Antibody Fv variants against a DUF3006 domain-containing protein

The target is a DUF3006 domain-containing protein. Its site is a largely acidic stretch of beta strands and adjoining loops, with an arginine and a small hydrophobic patch among the carboxylates.

Target sequence: MKIKATIDRFEGYYAVLLVGEEEGIVDWPKNMLPSEAKEGEIITISMSIDKNETQRRRKRVEGLLDKLKNKNQG

Starting Fv: VH: EVQLVQSGAEVKKPGSSVKVSCKASGYTFTDYYLSWVRQAPGQGLEWMGEISPERDEAYYAQKFQGRVTITADESTSTAYMELSSLRSEDTAVYYCARFSVTKTEGQYWGQGTLVTVSS VL: NFMLTQPHSVSESPGKTVTISCTRSSGNIRYYYVQWYQQRPGSAPTTVIYRNNNRASGVPDRFSGSIDSSSNSASLTISGLKTEDEADYYCQSWDPSLRAFVFGGGTKLTVL

This is the structural model for those sequences.
Amino acid sequence: MKIKATIDRFEGYYAVLLVGEEEGIVDWPKNMLPSEAKEGEIITISMSIDKNETQRRRKRVEGLLDKLKNKNQG
Amino acid sequence: EVQLVQSGAEVKKPGSSVKVSCKASGYTFTDYYLSWVRQAPGQGLEWMGEISPERDEAYYAQKFQGRVTITADESTSTAYMELSSLRSEDTAVYYCARFSVTKTEGQYWGQGTLVTVSS
Amino acid sequence: NFMLTQPHSVSESPGKTVTISCTRSSGNIRYYYVQWYQQRPGSAPTTVIYRNNNRASGVPDRFSGSIDSSSNSASLTISGLKTEDEADYYCQSWDPSLRAFVFGGGTKLTVL
């Protein structure tokens, strides 16, 4: 999924982004932009769900719960 | 604390210009835009424009484009608004204000500067 | 271009609750933060609510802000009205088409 945003202005540690066709205001950490980013520029935000990391973290939690169940039964 | 302190009241003749100053303190001057807002007697608030002190770049409301000039001086942490070709309709209180969009900061107003335009 | 429409005046008795509306004529109000300012006669405006529903420092909790997407409006609600609340109240929001802040016309609150 790709959306465009305008960097409206910087305020301290944040950028004010105008996101999408509605140009909705979003506070974005300045350090999470390309280092060359400037006010007035348009950026493209690309997003996807990281299914592998989501599953890996779920399996880690399930493993910890199984260890706790076995410890209590054994 | 954030403070915005403006220059004193002015009486001007039609056709002249006025320049109002706004000295900022209590924050990093270049980190935030400053706005100018006016209020004619008995009337509402009207946004005139804003400036980025870091980029020294101003943006104006369409109504005021061509008559207003907003500038900033980083060395003194002072913004200025100059309105030219004054008319009696320009009689108003002029405010500088720091309008913040981020979640961590509020909005701040100067005390206002009365500009009276009369013959 | 959009407008922020407020009632010209509202009045209510001390101790009661009043709601001041601010209706955005175009664009979805949820996307553009609304501020509320109080102005007493002869004084500079002061901030009451910023970013829809956050009270500025020193503002009593009887002041609250809200957004209603179905009517495309914001509201300032003042409960337990006191005579000191008598003032003009302005909403403010952003116009992305003009890249400008816009104020509502203002509402005169009378406490009788």

Numbering is sequential along each chain; binder residues are marked VH or VL, and unmarked residues belong to the target. All structures and outcomes here are computed, and none has been checked by experiment.

In the starting model, VH gathers around R9, E11 and E39, while VL covers E22 through I25 and forms salt bridges with D8 and D27. Each design is made from and compared with the baseline, the best design so far, which is initially the starting Fv.

The first design is VH D31Y + VH V101R. The aspartate rests on G12, while the valine touches V16 and I25 and hydrogen-bonds to E11 through its backbone. The pair is predicted to be tolerated, with no real gain, so the baseline stands. The tyrosine stays on G12 and adds a backbone hydrogen bond there. The arginine keeps V16 and E11 and pairs with D8, but lies against the positive R9. That repulsion, with lost contacts such as the salt bridge from VL R51 to D27, may cancel the gains.

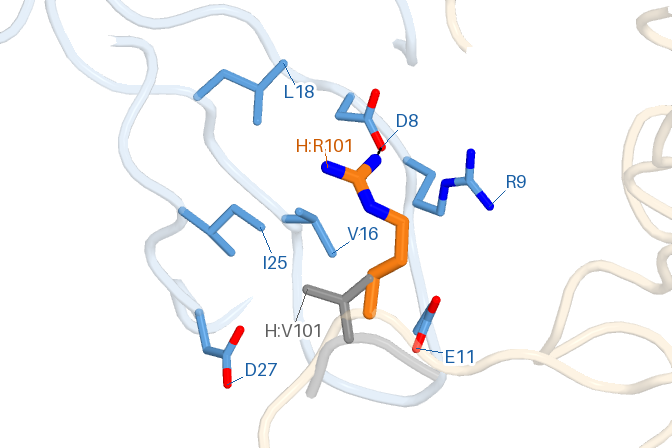
VH V101R is shown near D8, R9 and V16, with the old side chain gray, the new one orange and target residues blue. The close-ups each come from a single predicted structure, whose polar contacts are dashed; the text goes by what most predictions agree on, which may be fewer bonds.

In VH T102Y + VL R99N, the threonine being replaced hydrogen-bonds to E11 and touches Y14, and the arginine pairs with D8. This design comes out far behind in the prediction. It has no reliable pose, so crowding by the larger ring and loss of the salt bridge are only possible explanations.

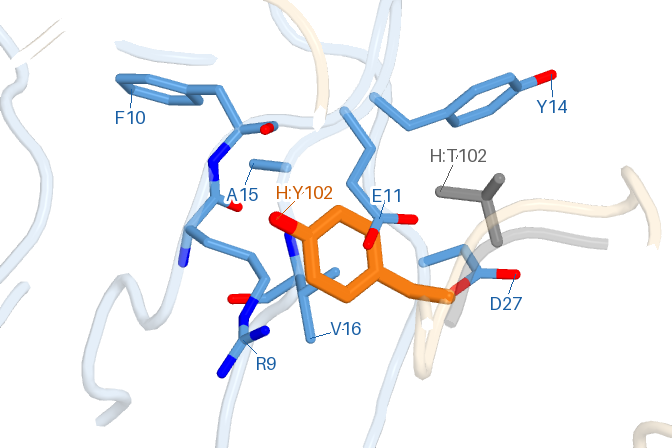
VH T102Y is overlaid on the baseline pose beside E11, Y14 and V16.

VH Y33I alone replaces a CDR-H1 tyrosine that lies against R9 and E39 and hydrogen-bonds to the latter. The result is a much poorer predicted binder, and its placement is uncertain. Isoleucine has neither the flat ring nor the hydroxyl, and one or both probably matter beside these charged residues.

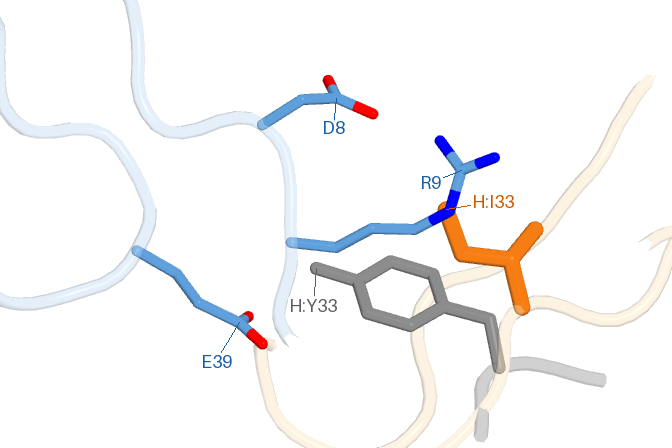
VH Y33I is shown with D8, R9 and E39.

Next, VH R55Y + VL R99W exchanges two arginines, salt-bridged to E39 and D8 respectively, for aromatics. It is inferior by the score. No dependable contacts emerge, but removing two positive charges plausibly worsens the match to an acidic surface.

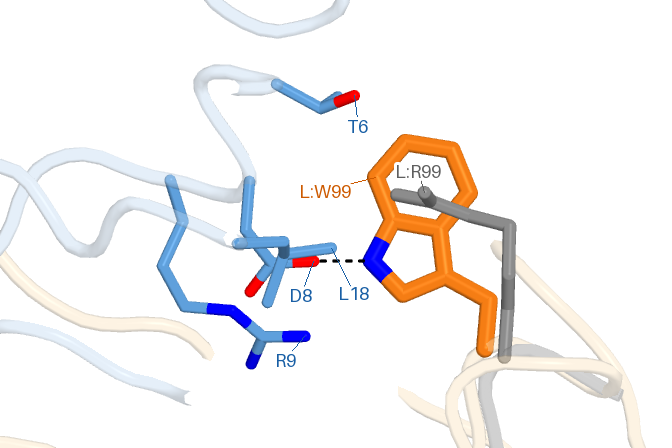
VL R99W appears beside D8, R9 and L18.

VH Y32T + VH E50D alters a tyrosine resting on E11 and the glutamate that pairs with R9. The combination is predicted to be severely damaging and leaves the pose unresolved. Aspartate keeps the charge but may be too short to reach R9, although the missing ring could equally be responsible.

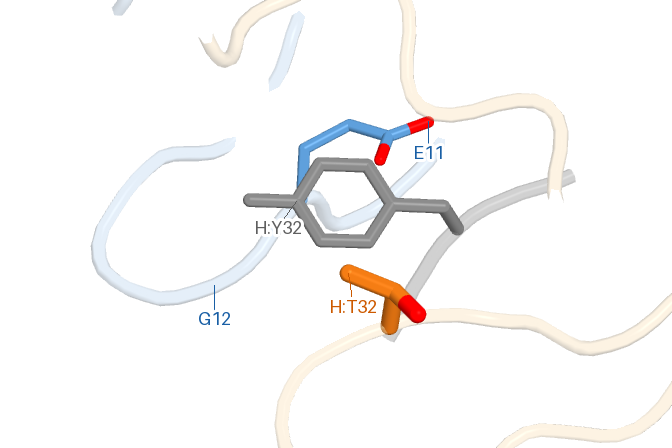
VH Y32T is drawn with E11 and G12.

VH Y32A + VL R99G trims the same tyrosine at E11 along with the arginine at D8. The design falls far behind the baseline in the prediction. Its geometry cannot be trusted, and the likely costs, lost packing and a lost charge pair, cannot be separated.

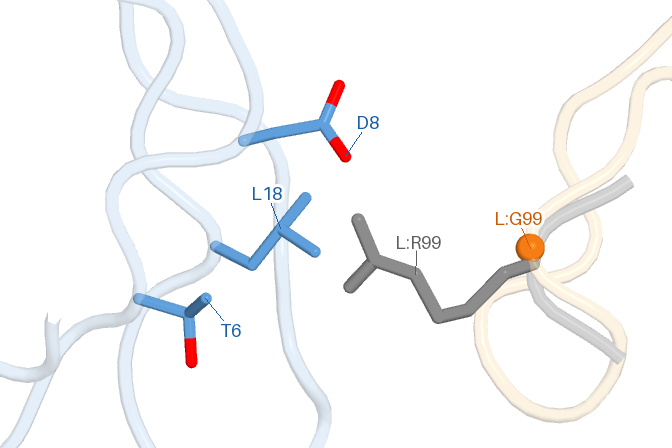
VL R99G is superimposed on the baseline pose near T6, D8 and L18.

VH S100T adds a methyl group to a CDR-H3 serine that hydrogen-bonds to E11. It comes out about level in the prediction and is not kept. The threonine packs against E11 without the hydrogen bond, and VH K103 gains packing against D27, which looks like an even trade.

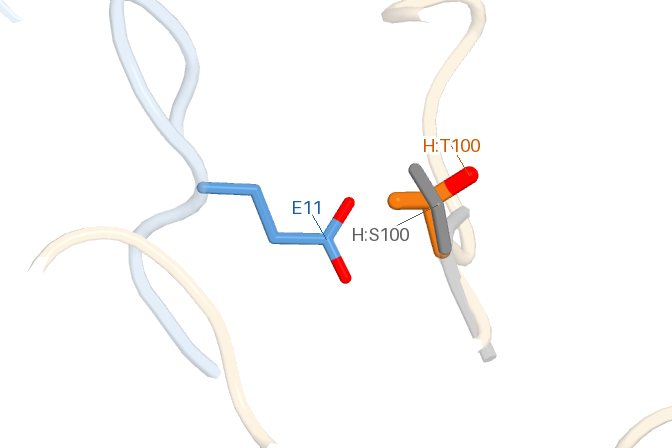
VH S100T is shown next to E11.

In CDR-L1, VL Y32D replaces a tyrosine that hydrogen-bonds to the E22 backbone and leans on E23. This is a poorer predicted binder, with no well-defined pose. A carboxylate beside two glutamates is probably repelled, and it cannot donate the hydrogen bond that tyrosine can.

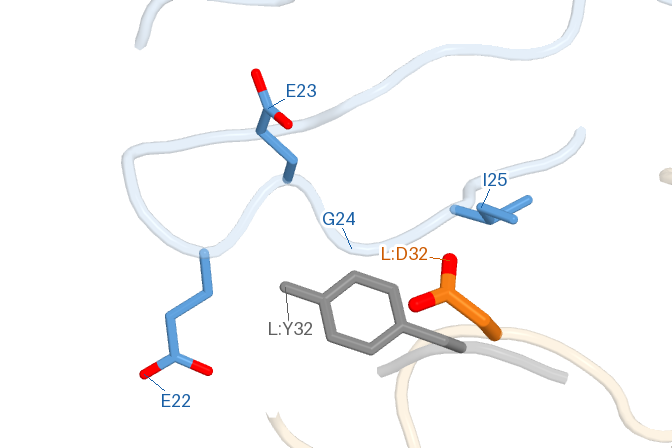
VL Y32D is seen alongside E22, E23, G24 and I25.

VH V101L + VH T102P changes neighbours in CDR-H3: the valine on V16 and I25, and the threonine that hydrogen-bonds to E11 and touches Y14. The design comes out ahead in the prediction and becomes the baseline. Leucine spans R9 and V16 and keeps the backbone bond to E11, while proline sits against E11, Y14 and V16. The hydrogen bonds from VH positions 100 and 102 to E11 disappear, though the VH Y33 backbone gains one. Better nonpolar packing may outweigh those losses, but neither substitution can be credited alone.

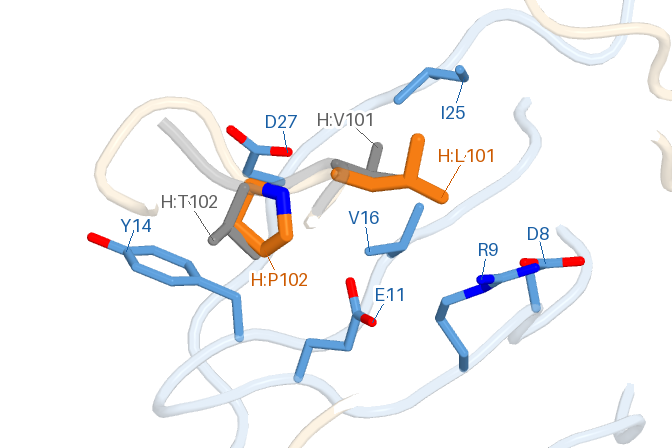
VH V101L + VH T102P is shown among R9, E11, Y14 and V16.

On this baseline, VH P102D + VL Y32F replaces the proline lying on E11, Y14 and V16 and removes the hydroxyl from the tyrosine bonded to the E22 backbone. The pair is predicted to be damaging. Without a credible pose, I can only suspect repulsion of the aspartate by E11 and D27, loss of the hydrogen bond, or both.

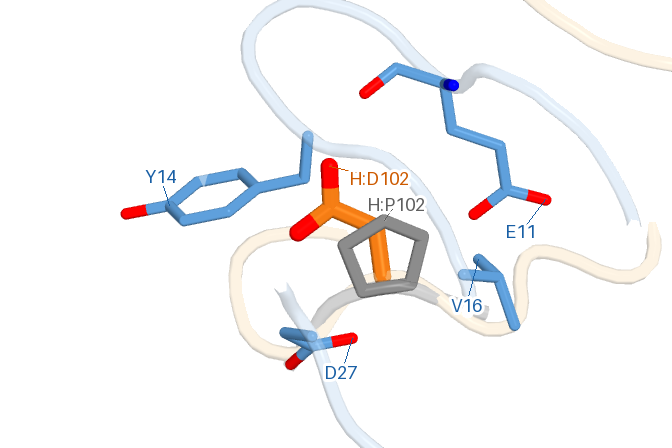
VH P102D appears with E11, Y14, V16 and D27.

VH L101V + VL P96N shortens the leucine on R9 and V16 and replaces a CDR-L3 proline that touches E23. By the score it is inferior to the baseline. The asparagine hydrogen-bonds to E23 and meets L18, but the valine only grazes E11 and D27. Lost packing in CDR-H3 is a plausible cause, though the light-chain loop may also miss its rigid proline.

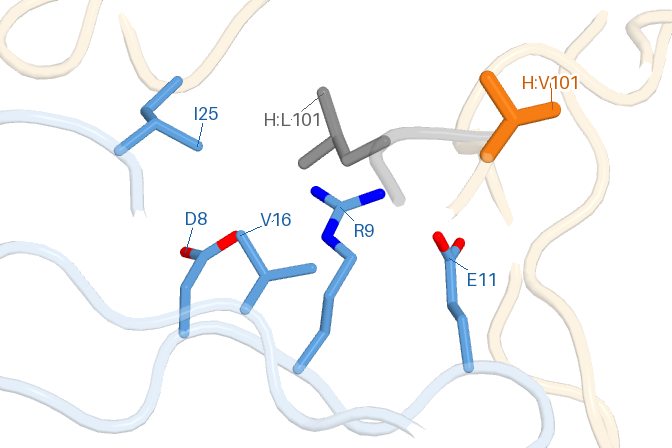
VH L101V is drawn near R9, E11 and V16.

VH T104D + VL Y31R changes a threonine that just brushes Y14 and a tyrosine that rests on E22 and shares a backbone hydrogen bond with I25. The prediction is essentially unchanged, and the baseline stays. The aspartate finds no lasting partner. The arginine keeps the E22 packing and bonds to that residue's backbone, while the I25 bond is lost, so one interaction may simply replace another.

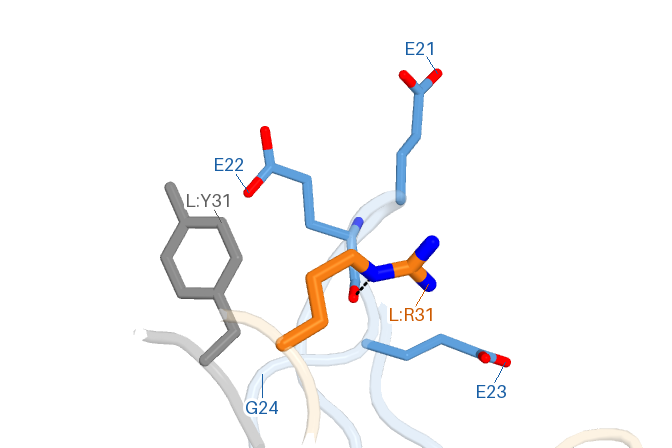
VL Y31R is shown beside E21, E22, E23 and G24.

VH P102T + VL Y32H restores threonine where proline touches E11, Y14 and V16, and puts histidine in place of the tyrosine bonded to the E22 backbone. This is a better predicted binder, and both substitutions are carried forward. The threonine again hydrogen-bonds to E11 through backbone and side chain, and VH S100 recovers its own bond there. The histidine bonds to the backbones of E22 and E23 and packs against E23 and I25. The richer polar network probably helps, and the proline is evidently dispensable in this combination.

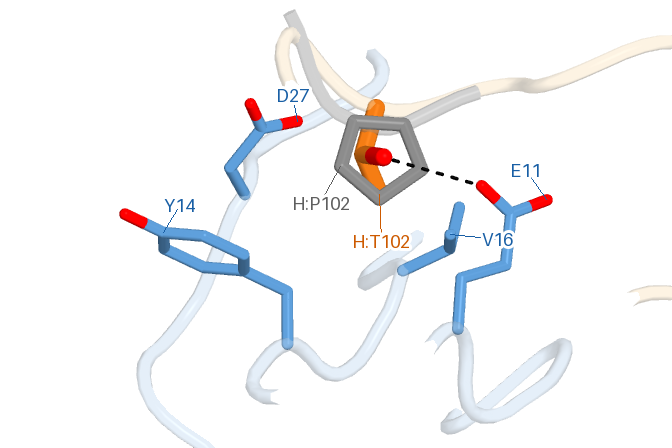
VH P102T is pictured with E11, Y14, V16 and D27.

VH L101N + VL P96R puts polar side chains in place of the leucine on R9 and V16 and the proline on E23. It comes out far behind in the prediction. The asparagine retains only the backbone bond to E11, the arginine hardly reaches D8, and VL Y31 loses its contacts with G24 and I25. This again suggests a need for nonpolar bulk at VH position 101, but both designs that remove the leucine also remove VL P96.

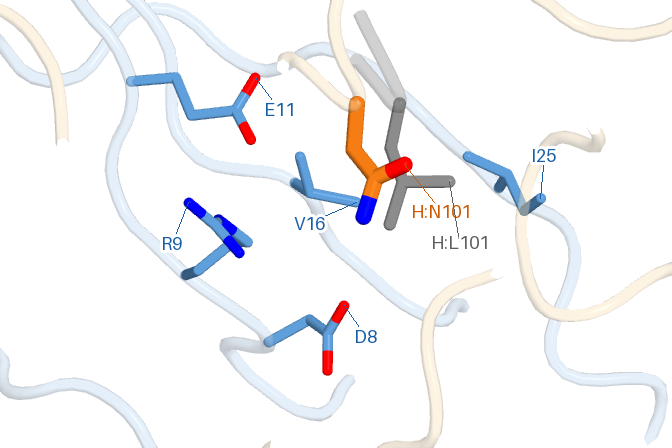
VH L101N is seen near R9, E11 and V16.

VL W94Y changes only the CDR-L3 tryptophan, which lies against R9 and I25 in the baseline. The substitution is predicted to be advantageous and is kept. Tyrosine both packs against and hydrogen-bonds to D8 and R9. Nearby, VL P96 gains L18 and VL R99 bonds to the D8 backbone, although VL H32 stops packing against E23. A smaller ring tipped with a hydroxyl seems to suit this charged pair better than an indole.

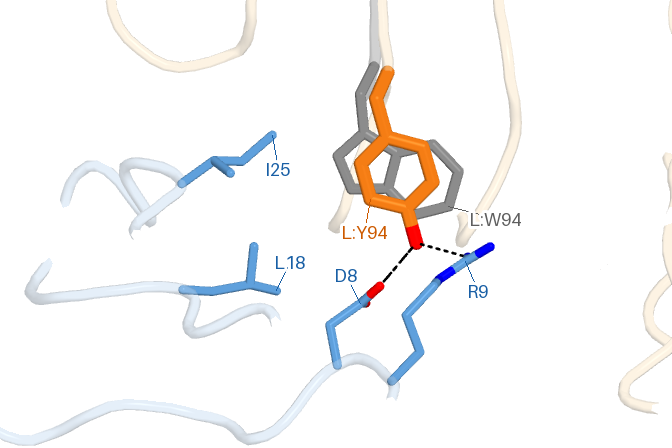
VL W94Y is shown with D8, R9, L18 and I25.

VL Y94A cuts that tyrosine, with its contacts to D8 and R9, back to a methyl group. The design is greatly inferior by the score. Alanine makes no consistent contact, VL H32 loses its bonds to the E22 and E23 backbones, and VL P96 leaves E23. An aromatic ring here therefore appears to help seat the neighbouring light-chain residues as well.

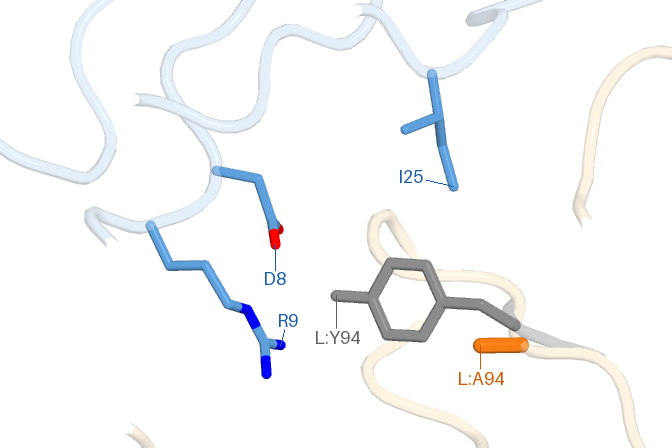
VL Y94A is drawn beside D8, R9 and I25.

The best design overall is VH V101L + VL Y32H + VL W94Y, with VH position 102 back at its original threonine. It is a far better predicted binder than the starting Fv, although its interface is modelled with only moderate confidence.

Its sequence is: VH: EVQLVQSGAEVKKPGSSVKVSCKASGYTFTDYYLSWVRQAPGQGLEWMGEISPERDEAYYAQKFQGRVTITADESTSTAYMELSSLRSEDTAVYYCARFSLTKTEGQYWGQGTLVTVSS VL: NFMLTQPHSVSESPGKTVTISCTRSSGNIRYHYVQWYQQRPGSAPTTVIYRNNNRASGVPDRFSGSIDSSSNSASLTISGLKTEDEADYYCQSYDPSLRAFVFGGGTKLTVL

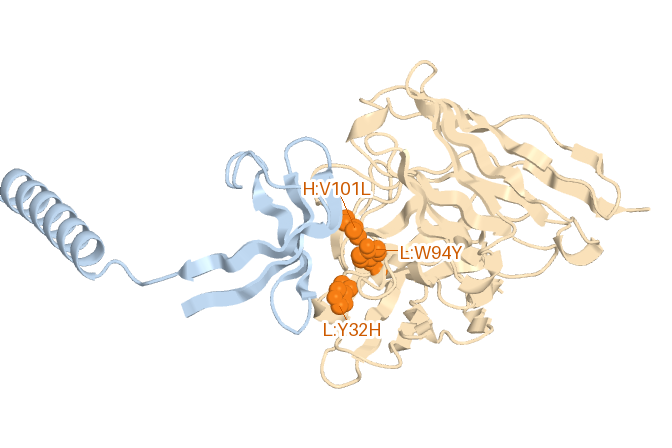
The whole final complex shows the target in pale blue and the binder in pale orange, with VH L101, VL H32 and VL Y94 as orange spheres.

For this target, the predictions favor a binder that surrounds D8, R9 and E39 with tyrosines and complementary charges. Single substitutions give the clearest support to VH Y33 and VL Y94, which each combine ring packing with hydrogen bonding. VH E50 pairs with R9, VH R55 with E39 and VL R99 with D8, though the evidence for keeping these comes only from double substitutions.

With the same caution, the predictions favor leucine at VH position 101 to cover R9 and V16, a compact residue at VH position 102 against E11, and proline at VL position 96 by L18 and E23. At VL position 32 they favor a ring that can donate a hydrogen bond to the backbone around E22, as histidine does. They argue against an acid there and against giving up the ring at VH position 33 or VL position 94. Less directly, they also disfavor a short polar residue at VH position 101, a bulky or acidic one at VH position 102, and trimming VH Y32.